User: The target is a CBS domain-containing protein from Oceanospirillales: MIGRIRSNSMERAIQAIIQQPVVCVGADDSIESVQQTLDKNRLHCVPVLDAQGGCFGVISAQDLVHFHVLNKNAKAERAWEACSHKVIEVASGASVREVAELMMAHHIHHVLIMEAGDILGIVSSVDIIRHCFDCMNL

The starting minibinder is: ELRRYMEARLRVDGEEPKDYIIYYQRNENGKADVIVEDENGKELSKEEMTSKEFQEFVREVRKKSVGPIEPGTR

Folding the sequences together gives this model.
Amino acid sequence: MIGRIRSNSMERAIQAIIQQPVVCVGADDSIESVQQTLDKNRLHCVPVLDAQGGCFGVISAQDLVHFHVLNKNAKAERAWEACSHKVIEVASGASVREVAELMMAHHIHHVLIMEAGDILGIVSSVDIIRHCFDCMNL
Amino acid sequence: ELRRYMEARLRVDGEEPKDYIIYYQRNENGKADVIVEDENGKELSKEEMTSKEFQEFVREVRKKSVGPIEPGTR
């Protein structure tokens, strides 16, 4: 009976499914520190902030694997070296459906959620799947 | 050696958007070596930037970007 999703679950505002508090890292943080942050918080992706607190990019576990292919020193390497600048942003009032459609259209797994110019959170495709699964009549 | 890059379509000075390829790599001094090319691979600029300068540069790129920035390596 998997696959019966109630239509109103996709119409919820994306802010309703954001996990709080928002965990971010700085662009000048070491890769070692970023890895520790992901591990400690059981996260697969975090926003990277510039010195002014704006979004510089995002780092996923996959970005870290790619960066370490040459056995580089994680204490010397910085987040700005490893992060992705393909950052898709949506307003906090966007629907779950709209965010899922953006992920598919842009071939991305994370979307940054913004409110009044501030980072409210980050949503993964897994977060959307979990939301839809939890809303099923199972 | 593989280089990281970002492809960005940028609107500069109100002109029609154009595609750029921006390579960046940390050098031995801990700074960023940044190369900007046009869509044909012609080098438009080559600069060494501090981390703070690179952060400001990326912020301007994102501000001027029309559509998503596409990452890569080559």

Model: All structures here are computer models, and the binding effects are predicted from them, not measured.

User: What happens with binder edits serine 51 to alanine and glutamate 70 to aspartate?

Model: Predicted binding is greatly reduced, so the parent sequence stays. Alanine cannot make Ser51's hydrogen bond to target Asp28, and shortening Glu70 may strain its salt bridge with target Lys86. No reliable pose emerges to check either explanation.

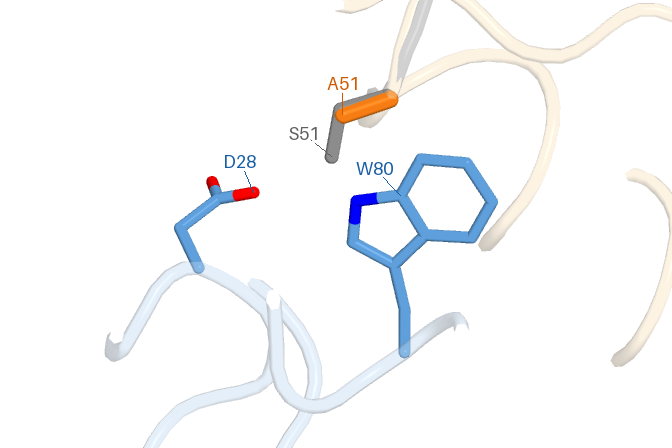
Serine 51 to alanine, with the old side chain gray, the new one orange, and target Asp28 and Trp80 blue. The close-ups each come from a single predicted structure, whose polar contacts are dashed; the text follows the consensus of the predictions, so the two can differ.

User: And serine 51 to methionine with arginine 62 to tyrosine?

Model: This candidate is predicted to be severely damaging. Its placement is uncertain, but it probably sacrifices Ser51's hydrogen bond and Arg62's links to target Glu89 and the Cys55 backbone.

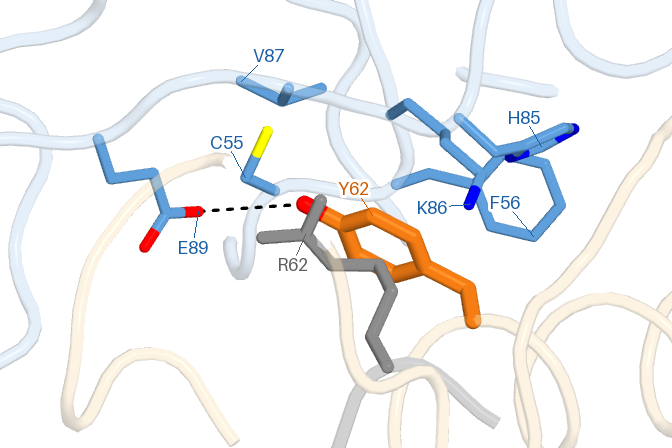
Arginine 62 to tyrosine near target Cys55, Val87 and Glu89.

User: What about glutamate 56 to proline and valine 58 to proline?

Model: The predicted effect is strongly negative, with no dependable pose. Glu56 hydrogen-bonds to target Gln52, and Val58 rests against target Phe56 and His85. Both occupy a helix that prolines likely disrupt.

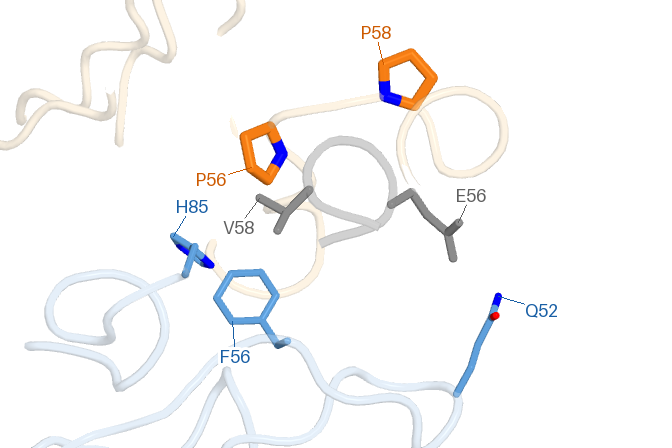
Both proline edits overlaid on the parent pose, beside target Gln52, Phe56 and His85.

User: How do glycine 30 to lysine and isoleucine 69 to serine fare?

Model: They are predicted to be tolerated, with no clear gain, so neither is kept. Gly30's glancing contact with target Trp80 and Ile69's packing against target His85 disappear. New contacts, including a salt bridge from binder Arg4 to target Asp63, may compensate.

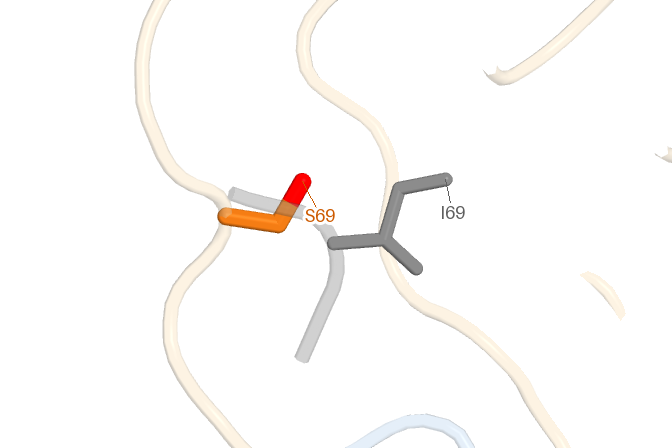
Isoleucine 69 to serine, with the old binder overlaid on the new pose and no target residue close enough to draw.

User: What of arginine 26 to asparagine with phenylalanine 54 to tyrosine?

Model: Predicted binding is reduced. Asn26 hydrogen-bonds to target Glu77 but lacks arginine's salt bridge with target Glu81 and packing against Trp80. Tyr54 retains the aromatic contacts and adds a hydrogen bond to target His85. The losses may outweigh the additions.

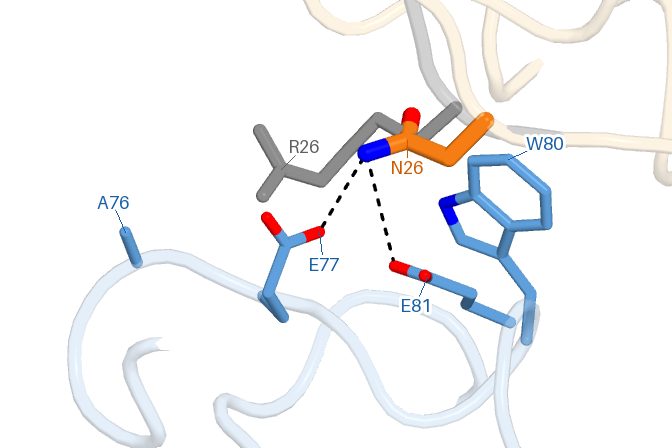
Arginine 26 to asparagine near target Glu77, Trp80 and Glu81.

User: And glutamine 55 to methionine with glutamate 70 to aspartate?

Model: These are predicted to diminish binding sharply, leaving no trustworthy pose. Methionine cannot reproduce Gln55's hydrogen bonds to target Asp28 and the Ala51 backbone, though the shorter Asp70 may also contribute.

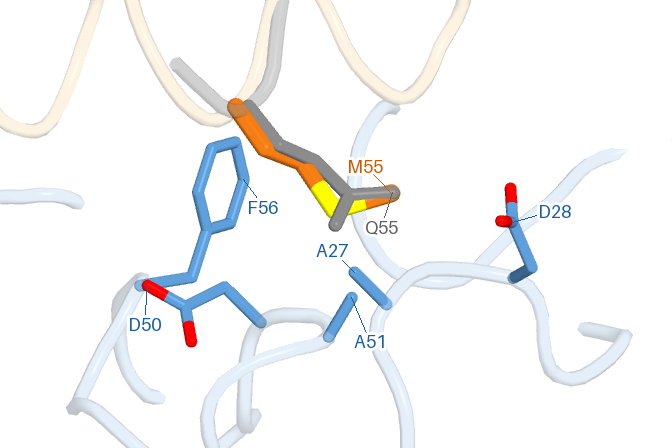
Glutamine 55 to methionine among target Asp28, Asp50, Ala51 and Phe56.

User: What about serine 51 to tyrosine and proline 71 to histidine?

Model: The predicted effect is negative, and the binder sits differently. Tyr51 meets target Ala51 and Gln52 instead of Asp28, while position 71 leaves target Lys86 for Cys55, Val87 and Glu89. Tyrosine's bulk may not fit the original arrangement.

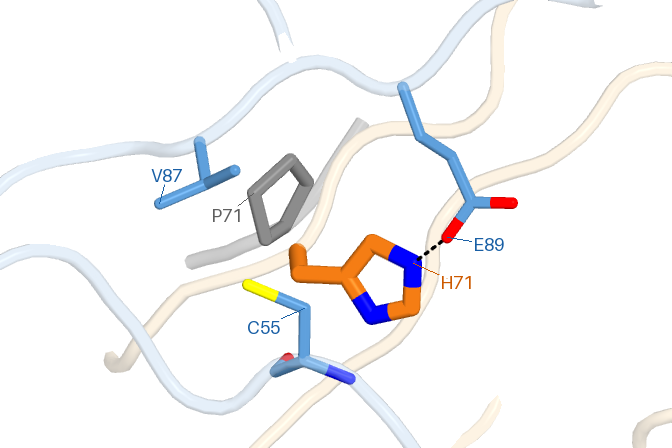
Proline 71 to histidine near target Cys55, Val87 and Glu89, with the old binder overlaid on the new pose.

User: How about glutamate 56 to threonine and glutamate 70 to arginine?

Model: This pair is predicted to be damaging. Thr56 only grazes target Gln52, losing a hydrogen bond, and Arg70 gives up the salt bridge to target Lys86, whose like charge may repel it.

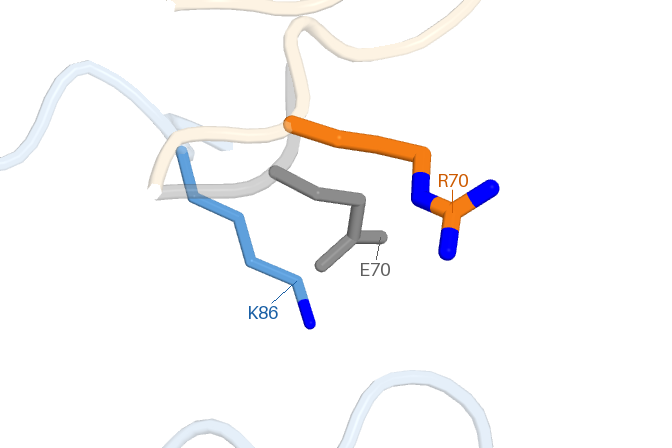
Glutamate 70 to arginine beside target Lys86.

User: What do proline 68 to glutamine and threonine 73 to serine do?

Model: They are predicted to diminish binding. Gln68 still touches target Lys86 and Ile88 and hydrogen-bonds to His106, but Ser73 loses target His66, and binder Arg62 loses its salt bridge. Removing proline may also loosen the loop.

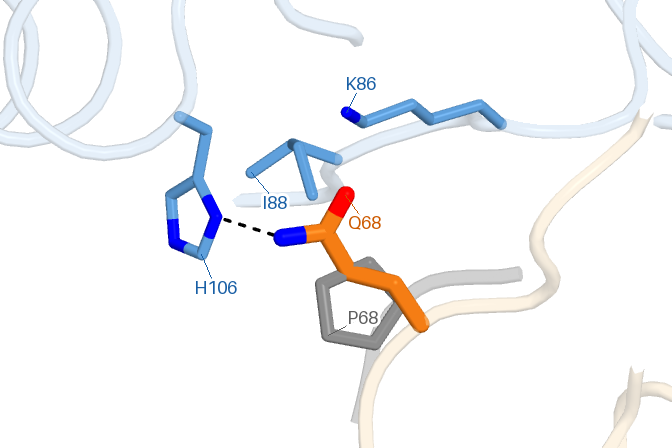
Proline 68 to glutamine near target Lys86, Ile88 and His106.

User: And arginine 4 to threonine with proline 71 to tryptophan?

Model: Predicted binding is improved, and this candidate becomes the parent sequence. Where proline touches target Lys86, Trp71 spreads across Asp63, Cys83, Ser84 and His85 and hydrogen-bonds to the Cys83 backbone. Binder Tyr24 gains a hydrogen bond to target His85. Together these may offset losing Arg4's bonds to the target backbone.

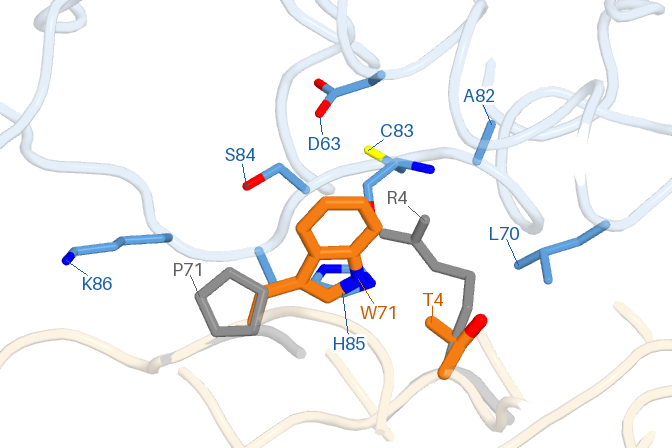
Proline 71 to tryptophan and arginine 4 to threonine near target Asp63, Cys83, Ser84 and His85.

User: What about methionine 6 to serine and phenylalanine 54 to threonine?

Model: The predicted effect is heavily negative, and the pose is unresolved. Met6 lies against target His85, and Phe54 against target Phe56 and Trp80. Small polar replacements probably cover these rings poorly.

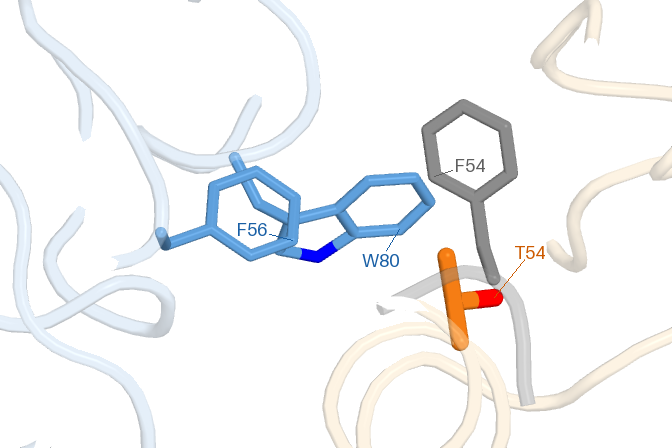
Phenylalanine 54 to threonine beside target Phe56 and Trp80.

User: And tyrosine 24 to tryptophan with arginine 62 to leucine?

Model: Predicted binding is drastically reduced, with no credible pose. Tryptophan lacks Tyr24's hydroxyl for bonding to target His85, and leucine cannot form a salt bridge with target Glu89. Either could matter.

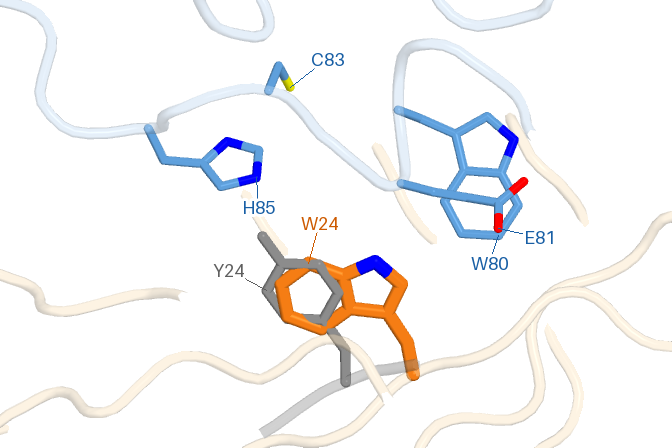
Tyrosine 24 to tryptophan near target Trp80 and His85.

User: How do leucine 2 to glutamate and tryptophan 71 to aspartate fare?

Model: They are predicted to boost binding, and both enter the parent sequence. Asp71 trades tryptophan's broad packing for hydrogen bonds to target Ser84 and the His85 backbone, which may suit this polar stretch. Glu2 loses leucine's faint contact with target Leu70. Neither edit's contribution is isolated.

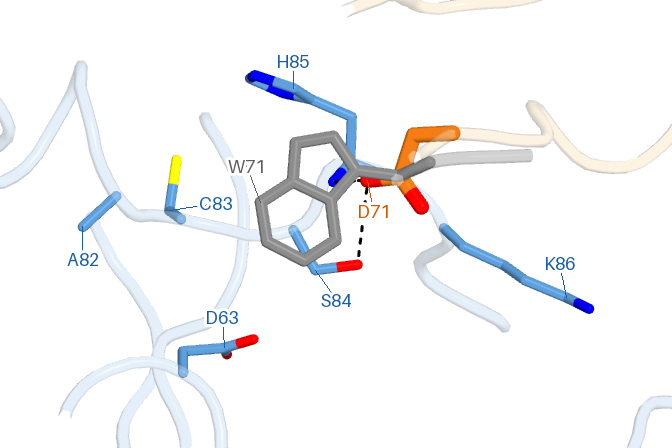
Tryptophan 71 to aspartate near target Cys83, Ser84 and His85.

User: What of threonine 4 to arginine and isoleucine 21 to threonine?

Model: This candidate is predicted to be advantageous and becomes the parent sequence. Unlike Thr4, the restored Arg4 hydrogen-bonds to the target's Cys83 backbone, plausibly through its longer reach. Position 21 has no stable target contact before or after, but could act indirectly.

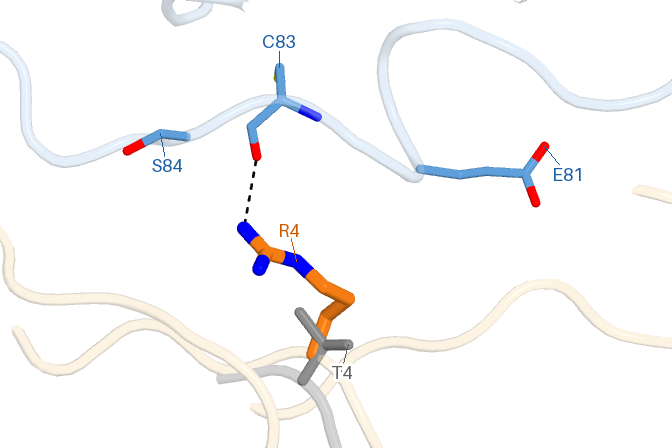
Threonine 4 to arginine near target Glu81, Cys83 and Ser84.

User: And arginine 4 to lysine with serine 51 to glycine?

Model: The predicted effect is negative. Lys4 preserves the bond to target Cys83, but Gly51 loses the one to target Asp28 and may weaken the helix. Binder Tyr24 also loses its packing against target Trp80.

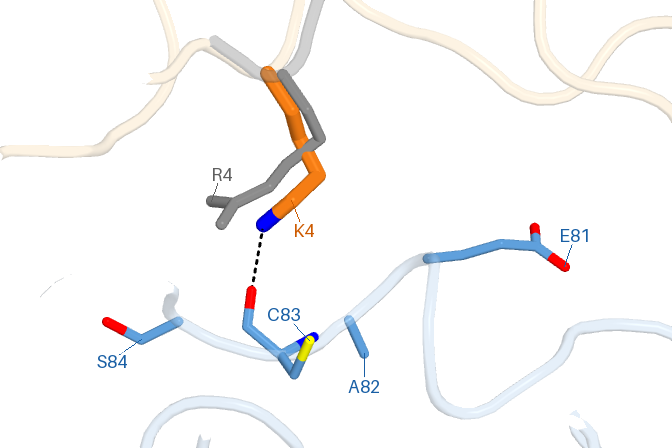
Arginine 4 to lysine beside target Glu81 and Cys83.

User: What about isoleucine 69 to tyrosine and aspartate 71 to threonine?

Model: They are predicted to be very damaging. Tyr69 still touches target His85, and Thr71 keeps the hydrogen bonds to target Ser84 and His85, adding one to the Lys86 backbone. Binder Val58, Arg62 and Pro68 lose some packing, but the contacts do not readily explain so large a drop.

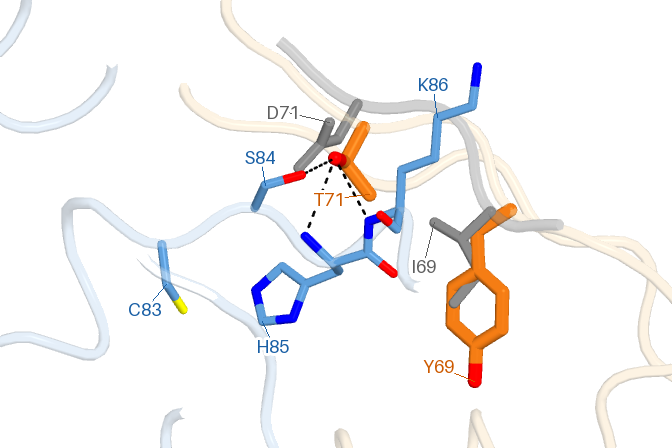
Aspartate 71 to threonine and isoleucine 69 to tyrosine near target Ser84, His85 and Lys86.

User: Which design comes out best?

Model: The parent sequence carrying Glu2, Thr21 and Asp71, with Arg4 restored, has greatly improved predicted binding over the start and a confidently modelled interface: EERRYMEARLRVDGEEPKDYTIYYQRNENGKADVIVEDENGKELSKEEMTSKEFQEFVREVRKKSVGPIEDGTR

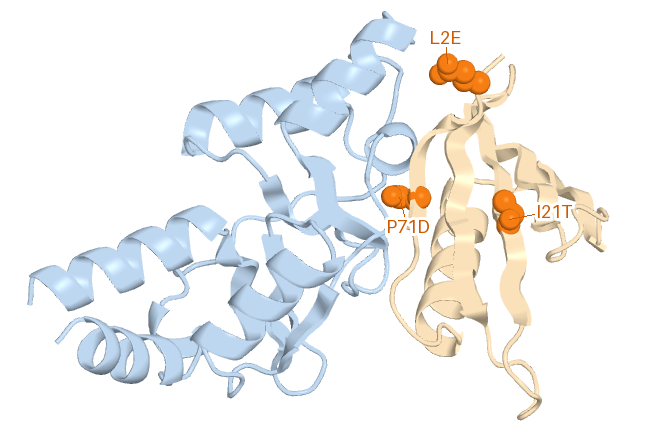
The final complex, with the target pale blue, the binder pale orange and side chains differing from the start as orange spheres.

User: What does this target want from a binder?

Model: The predictions favor hydrophobic cover for target Phe56, Trp80 and His85, supplied by binder Phe54, Val58, Met6 and Tyr24. Around it, they favor complementary charges: Arg26 for target Glu77 and Glu81, Arg62 for target Glu89, and Glu70 for target Lys86. Hydrogen bonds complete the fit, from Ser51 and Gln55 to target Asp28, and from Arg4 and Asp71 to the target's Cys83 to His85 stretch.

They disfavor prolines in the helix, shrinking the hydrophobic side chains, removing those salt bridges and replacing Ser51. Because the edits come in pairs, each single-position preference remains an inference.